# Fitting a nanobody to a KhpB domain

A tryptophan sits in a loop near the target's C-terminus, with prolines and glutamates close by. The target is an RNA-binding protein KhpB N-terminal domain-containing protein from a Candidatus Bathyarchaeota archaeon, possibly one domain of it.

Target: MPEIIIDVSELKSKANGETIRELEDFLREKLGIEISFAGDEARIDSENIKKSYLKVILKKFLHKVDLKENFRVLSKGNNIFMFKERKVWVPPEE

Starting nanobody: QVQLQESGGGLVQAGGSLRLSCAASGSIGSISAMGWYRQAPGKQREFVAISIKGLLYYAGSVKGRFTISRDNAKNTVYLQMNSLEPEDTAVYYCNVRADGTQYWGQGTQVTVSA

Predicted structure:
Amino acid sequence: MPEIIIDVSELKSKANGETIRELEDFLREKLGIEISFAGDEARIDSENIKKSYLKVILKKFLHKVDLKENFRVLSKGNNIFMFKERKVWVPPEE
Amino acid sequence: QVQLQESGGGLVQAGGSLRLSCAASGSIGSISAMGWYRQAPGKQREFVAISIKGLLYYAGSVKGRFTISRDNAKNTVYLQMNSLEPEDTAVYYCNVRADGTQYWGQGTQVTVSA
């Protein structure tokens, strides 16, 4: 069964180290599964997670940490998601 | 609830410097962002600088002259303002985002004389 890969390379390089740890905790809480981060990838070894649901959860994470204006969630083929830095940042609305 | 205390404003001549501080206190949850906005008389409040999870952003008009920094242990954000111009005259407001909620300070006046 294929692993799901979350590419955190851009998120890790731009945001502080707490952010990656927060992502780990968030995913463990929401999905109830073991998550492995190695280098620039988080790997989820689960047959029971729908990709569309995971994309929603990743977007919810960005909102929770106020990075929705900085990153978007990109699908990169089968079972790969990426936090992609947006080209233009705008200030959050007041 | 979070209480914000700005300080460091004042009157300065063009070319001078000021350092603003904003300390957050009270029932502080998880702070994701701390930043600064400003409002000149007769104008809408505008973005100046913000720190979001370690990422730093600046308005184009202040880039290179202003520097934002944070002391997370004190829940305090700073704005170092160098090479001040009369156009920087405004009330400067601290903005803190925590647990999905925004908080605004009361503002501190910065006046730059020619």

Every structure and binding outcome here is a computational prediction, not a measurement. Each mutant is built on the best design so far, the parent, and compared with it. Numbering runs sequentially along each chain, without an antibody scheme.

## 1. I52→H

Problem: Is I52→H, in CDR2, predicted to bind more weakly than the parent, or more strongly?

Solution: More weakly, by prediction. The binder's I52 lies against target D66, L67 and the tryptophan, W89. The mutant has no reliable pose, but a polar ring may suit this largely nonpolar spot poorly.

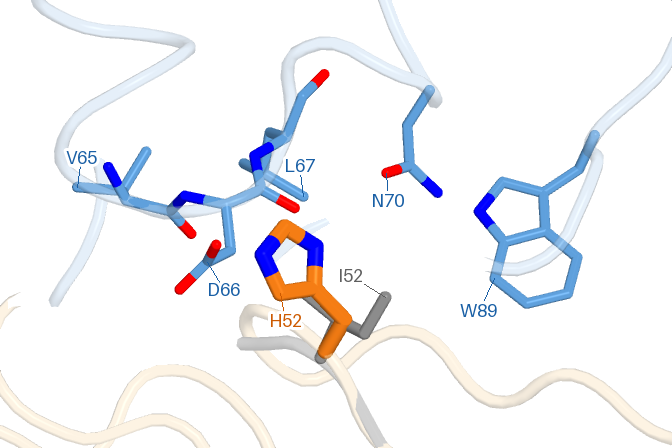
I52→H laid onto the parent's pose near target D66, L67 and W89, with the old side chain gray, the new orange and the target blue. Dashes in these pictures mark polar contacts in a single prediction; only those that persist from model to model count as bonds in the text.

## 2. L55→I + Y57→W

Problem: What is expected of L55→I + Y57→W, both in CDR2?

Solution: Predicted binding is impaired. In the parent, L55 touches target K14 and A15, while Y57 hydrogen-bonds to target N70 and rests on W89. Altered branching or added bulk could interfere, but the mutant's placement is uncertain.

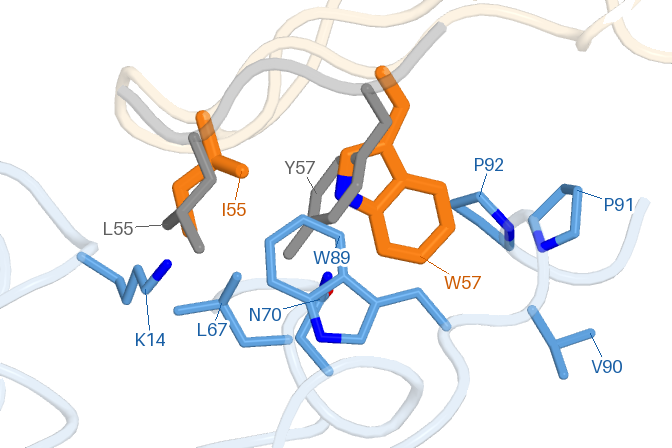
L55→I + Y57→W near target K14, N70 and W89.

## 3. I52→V + R97→H

Problem: Is I52→V + R97→H expected to bind less well than the parent?

Solution: Yes, far less well, by prediction. R97, in CDR3, forms a salt bridge with target D66 and touches P92. Histidine is shorter and mostly neutral, and valine offers less packing surface than isoleucine. Either could matter; no dependable pose emerges.

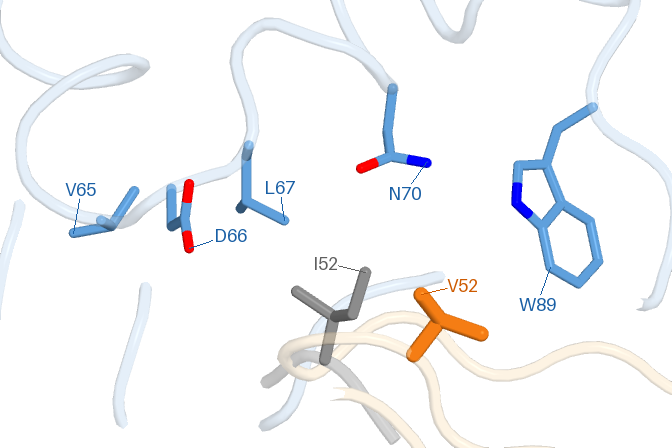
I52→V near target D66, L67 and W89.

## 4. I52→E + Y57→F

Problem: Would I52→E + Y57→F weaken predicted binding or strengthen it?

Solution: Most likely weaken it greatly. Glutamate would put a negative charge beside the target's acidic D66, and phenylalanine lacks the hydroxyl available to bond with target N70. Both explanations are inferences, since the model cannot place the mutant confidently.

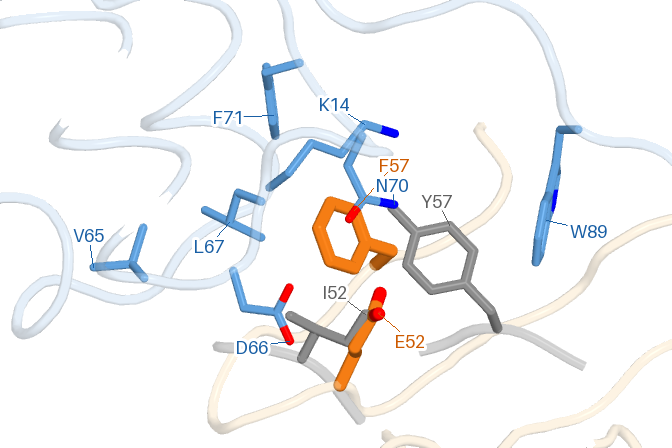
I52→E + Y57→F near target D66, N70 and W89.

## 5. S32→Q + G54→Y

Problem: How should S32→Q + G54→Y compare with the parent?

Solution: Predicted binding is severely impaired. S32, in CDR1, touches target V65 and hydrogen-bonds to D66, while G54, in CDR2, grazes target N16. Both replacements are larger and may crowd the interface, though the pose is too uncertain to tell.

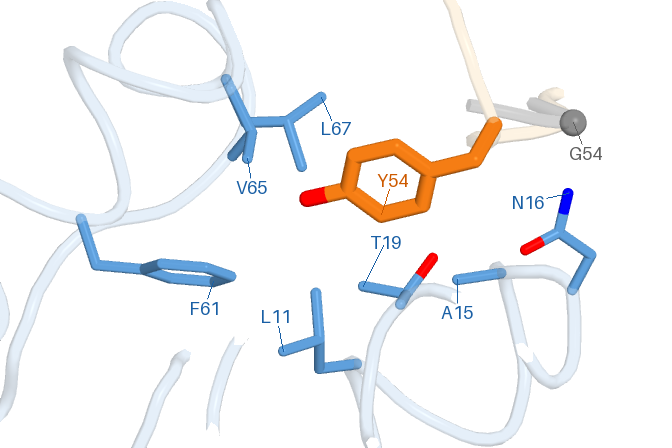
G54→Y near target A15, N16 and T19.

## 6. K53→R + Y57→R

Problem: Is K53→R + Y57→R, both in CDR2, expected to bind less well?

Solution: No, it is predicted to bind better. R53 keeps lysine's backbone hydrogen bond to target N16, salt bridge to E22 and contacts with V65 and L67, and adds a hydrogen bond to V65's backbone. R57 loses the bond to target N70 but stays against W89 and pairs with E85. Either gain could help, and both substitutions carry forward.

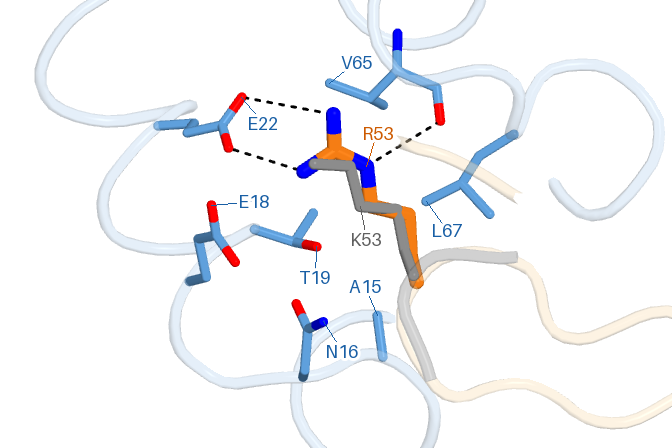
K53→R near target N16, E22, V65 and L67.

## 7. R57→M

Problem: Is R57→M predicted to bind more weakly, or more strongly?

Solution: Probably neither; the two are roughly equal. Methionine trades the salt bridge with target E85 for nonpolar contact along W89, V90 and P91. The binder's F47, I50 and I52 leave W89, while I50 and I52 reach target P92. The new packing may offset the losses. The parent keeps R57.

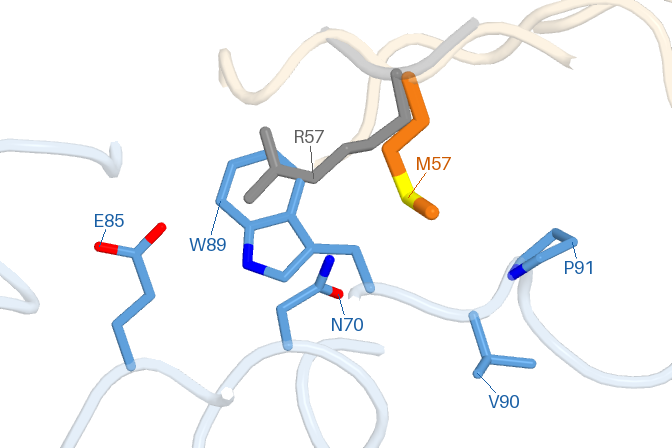
R57→M near target E85, W89, V90 and P91.

## 8. S30→R + R53→M

Problem: What outcome is expected for S30→R + R53→M?

Solution: Predicted binding is improved. S30, in CDR1, only skims target E18 and E22, whereas R30 forms salt bridges with E22 and D25. M53 gives up its own bridge to E22 and the bond to V65's backbone, but keeps the N16 backbone bond and nestles against target T19, V65 and L67. Their contributions cannot be separated, and both enter the parent.

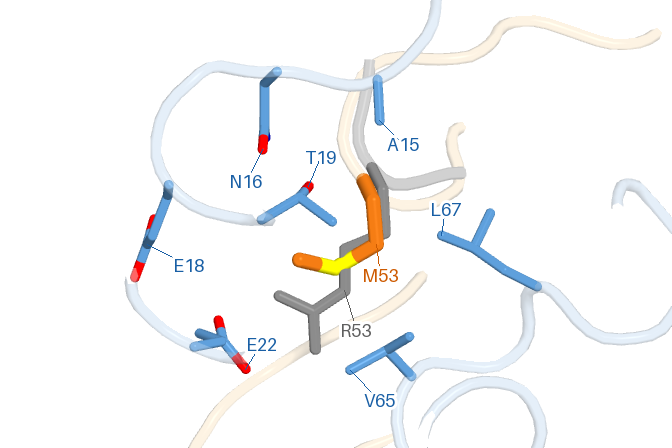
R53→M near target N16, T19, V65 and L67.

## 9. R30→L

Problem: Is R30→L expected to bind less well than the parent?

Solution: No, the prediction is better binding. Leucine loses both salt bridges yet still leans on target E22, and the binder's M53 gains contact with target E18. Exposed salt bridges often contribute little, so a compact nonpolar fit may be worth more here. L30 carries forward.

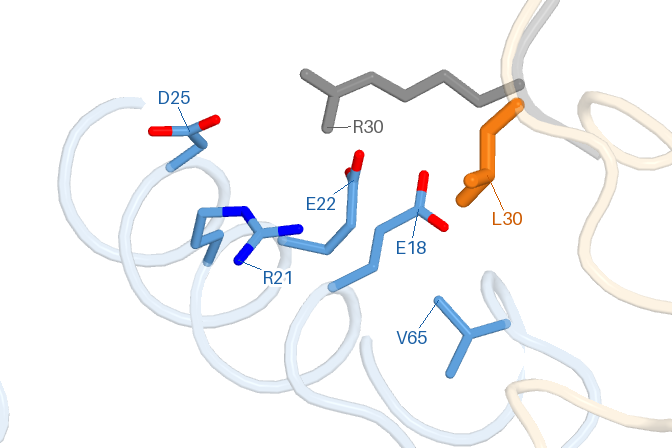
R30→L near target E18, E22 and D25.

## 10. L30→W

Problem: Would L30→W make predicted binding weaker or stronger?

Solution: Weaker, most likely. Tryptophan also touches target E22, but the binder's M53 loses its contact with target E18. The larger ring may disturb neighboring packing without gaining a new partner.

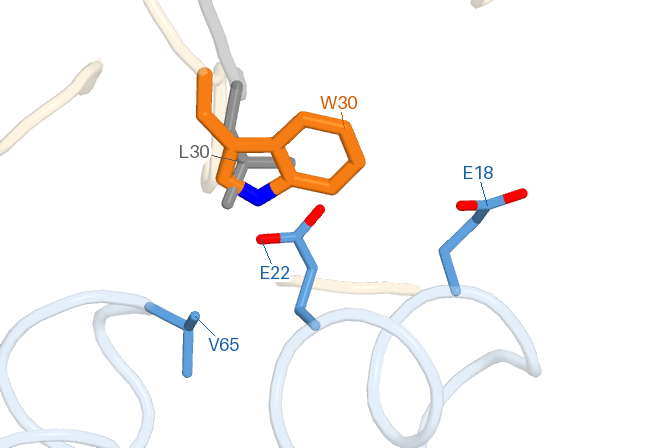
L30→W near target E18 and E22.

## 11. M53→R + R57→F

Problem: How is M53→R + R57→F expected to fare?

Solution: Predicted binding is far poorer, with no trustworthy pose. The parent's M53 contacts target E18, T19, V65 and L67, and its R57 now bonds to both target N70 and E85. Phenylalanine can make neither bond. Yet R53 appeared in an earlier improvement and M57 managed without those bonds, so the cause remains unclear.

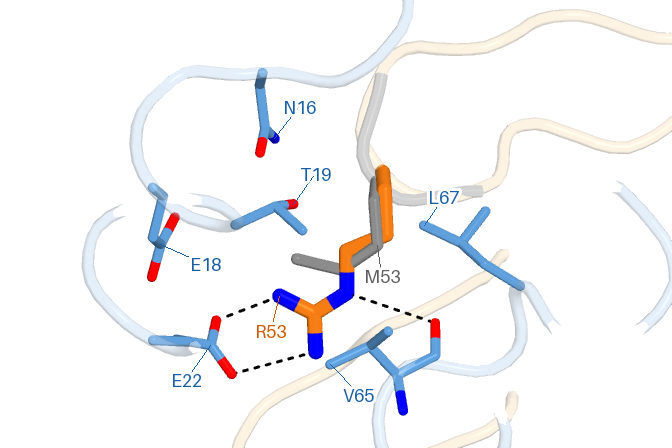
M53→R near target E18, T19, V65 and L67.

## 12. G54→S + R57→M

Problem: Is G54→S + R57→M expected to bind less well?

Solution: Yes, much less well in the model. S54 adds hydrogen bonds to the backbone of target K14 and N16. M57 drops the bonds to target N70 and E85, and the binder's F47, I50 and I52 again leave W89. R57→M alone made little difference in an earlier parent, which casts suspicion on serine without proving it responsible. The loop may need glycine's flexibility.

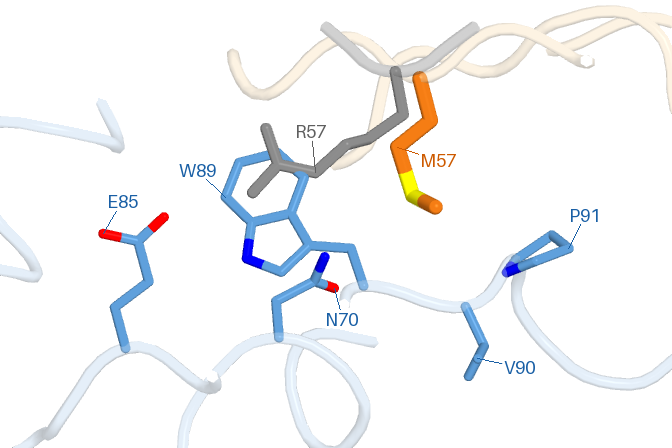
R57→M near target N70, E85, W89 and P91.

## 13. I52→H + R97→F

Problem: Is I52→H + R97→F predicted to bind more weakly, or more strongly?

Solution: Far more weakly, as modelled, and the pose is unresolved. I52→H was already unfavorable alone in the starting design. Phenylalanine also cannot reproduce R97's salt bridge to target D66 or its hydrogen bond to the backbone of target E93, which may deepen the loss.

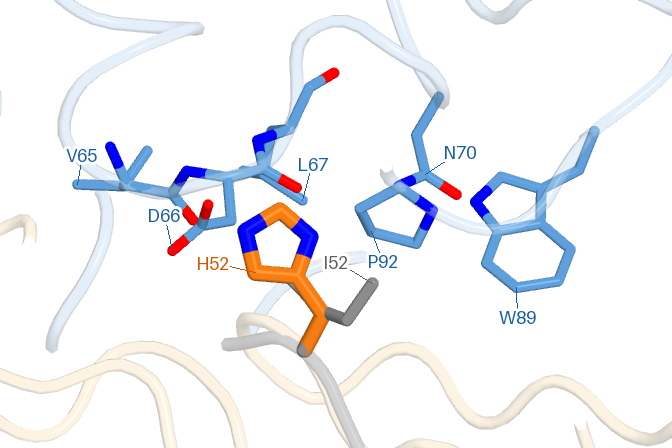
I52→H laid onto the parent's pose near target D66, L67 and W89.

## 14. S32→P + I50→S

Problem: What is expected of S32→P + I50→S?

Solution: Computed binding is much impaired. Proline still touches target V65 and D66 but lacks serine's hydrogen bond. At CDR2 position 50, serine scarcely reaches target W89, where isoleucine sat against it. The binder's I52 also loses W89, and R57 loses its bond to target N70. Either substitution could contribute.

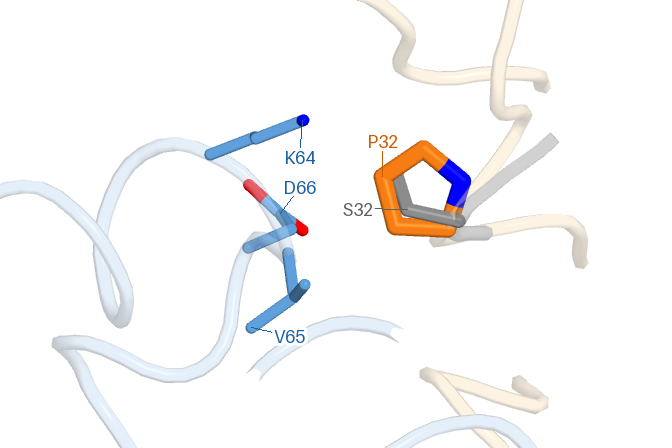
S32→P near target K64, V65 and D66.

## 15. S32→H

Problem: Is S32→H expected to bind less well than the parent?

Solution: Yes, less well, as modelled. Histidine hydrogen-bonds to the backbone of target K64 and stays against V65, but loses D66. The binder's M53 also loses one bond to target N16. A small hydroxyl seems to fit here better than a ring.

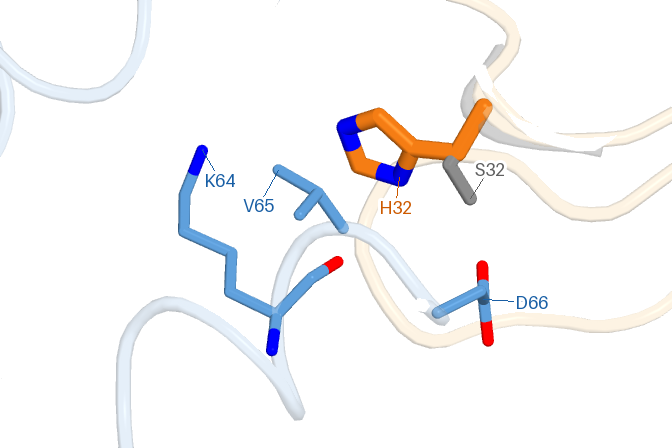
S32→H near target K64, V65 and D66.

## 16. L55→Y

Problem: Would L55→Y weaken predicted binding or strengthen it?

Solution: Weaken it, most likely. The parent's leucine touches target K14, A15 and N70. Tyrosine leaves A15, reaches L67 and F71, and hydrogen-bonds to E85. Meanwhile the binder's I52, R57 and Y37 lose contacts with target W89, N70 and E94, respectively. The ring apparently gains at its neighbors' expense.

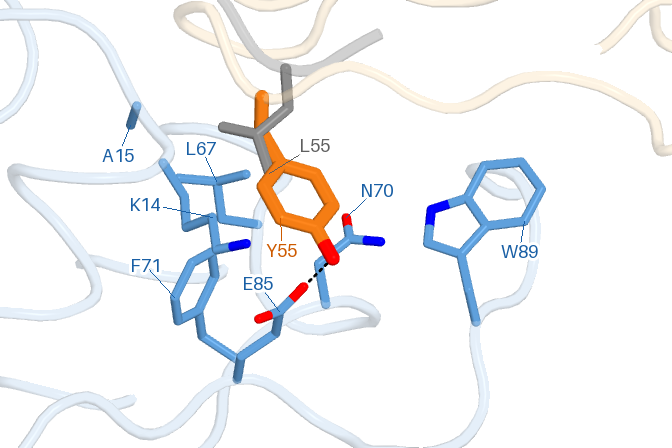
L55→Y near target K14, N70, F71 and E85.

## 17. I50→N

Problem: How should I50→N compare with the parent?

Solution: Predicted binding is greatly impaired. Asparagine leaves target W89 and only brushes P92. The binder's I52 loses W89 too, while F47 and R97 lose target P91 and P92, respectively. I50 probably supports a whole nonpolar cluster that a polar amide cannot maintain.

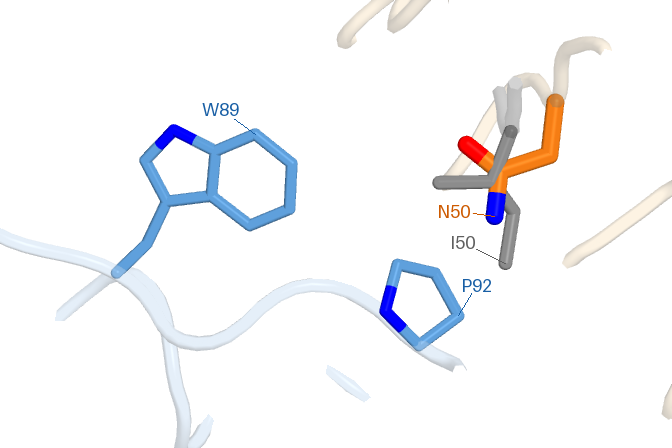
I50→N near target W89 and P92.

## What this target wants from a binder

The best design is the mutant from section 9, which differs from the start by S30→L + K53→M + Y57→R. It has a confidently modelled interface and is predicted to bind far better.

Final nanobody: QVQLQESGGGLVQAGGSLRLSCAASGSIGLISAMGWYRQAPGKQREFVAISIMGLLRYAGSVKGRFTISRDNAKNTVYLQMNSLEPEDTAVYYCNVRADGTQYWGQGTQVTVSA

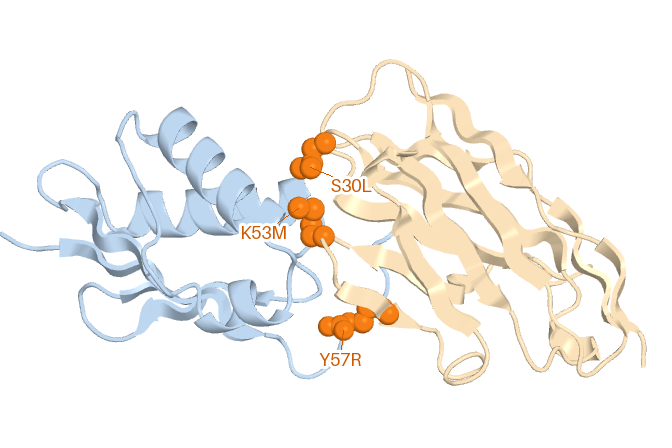
The whole final complex, with the target pale blue, the binder pale orange and side chains that differ from the start as orange spheres.

The predictions favor nonpolar cover for target W89 from the binder's F47, I50 and I52. They favor leucine at binder position 30, against target E22, and retain M53, which reaches target T19, V65 and L67 while bonding to N16 through its backbone. At binder position 57, arginine links target N70, E85 and W89, although methionine was comparable in one parent.

Around target D66, the favored design keeps a small hydrogen-bonding S32 and a positive R97, the latter changed only in pairs. Framework residues Y37, R45 and W104, with CDR3's Q102, meet target E94 but were never varied.

The predictions argue against polar residues at binder positions 50 and 52, against bulky rings at 30, 32 and 55, and more tentatively against replacing G54. Added hydrogen bonds or salt bridges do not guarantee better predicted binding, especially when the packing around target W89 is lost.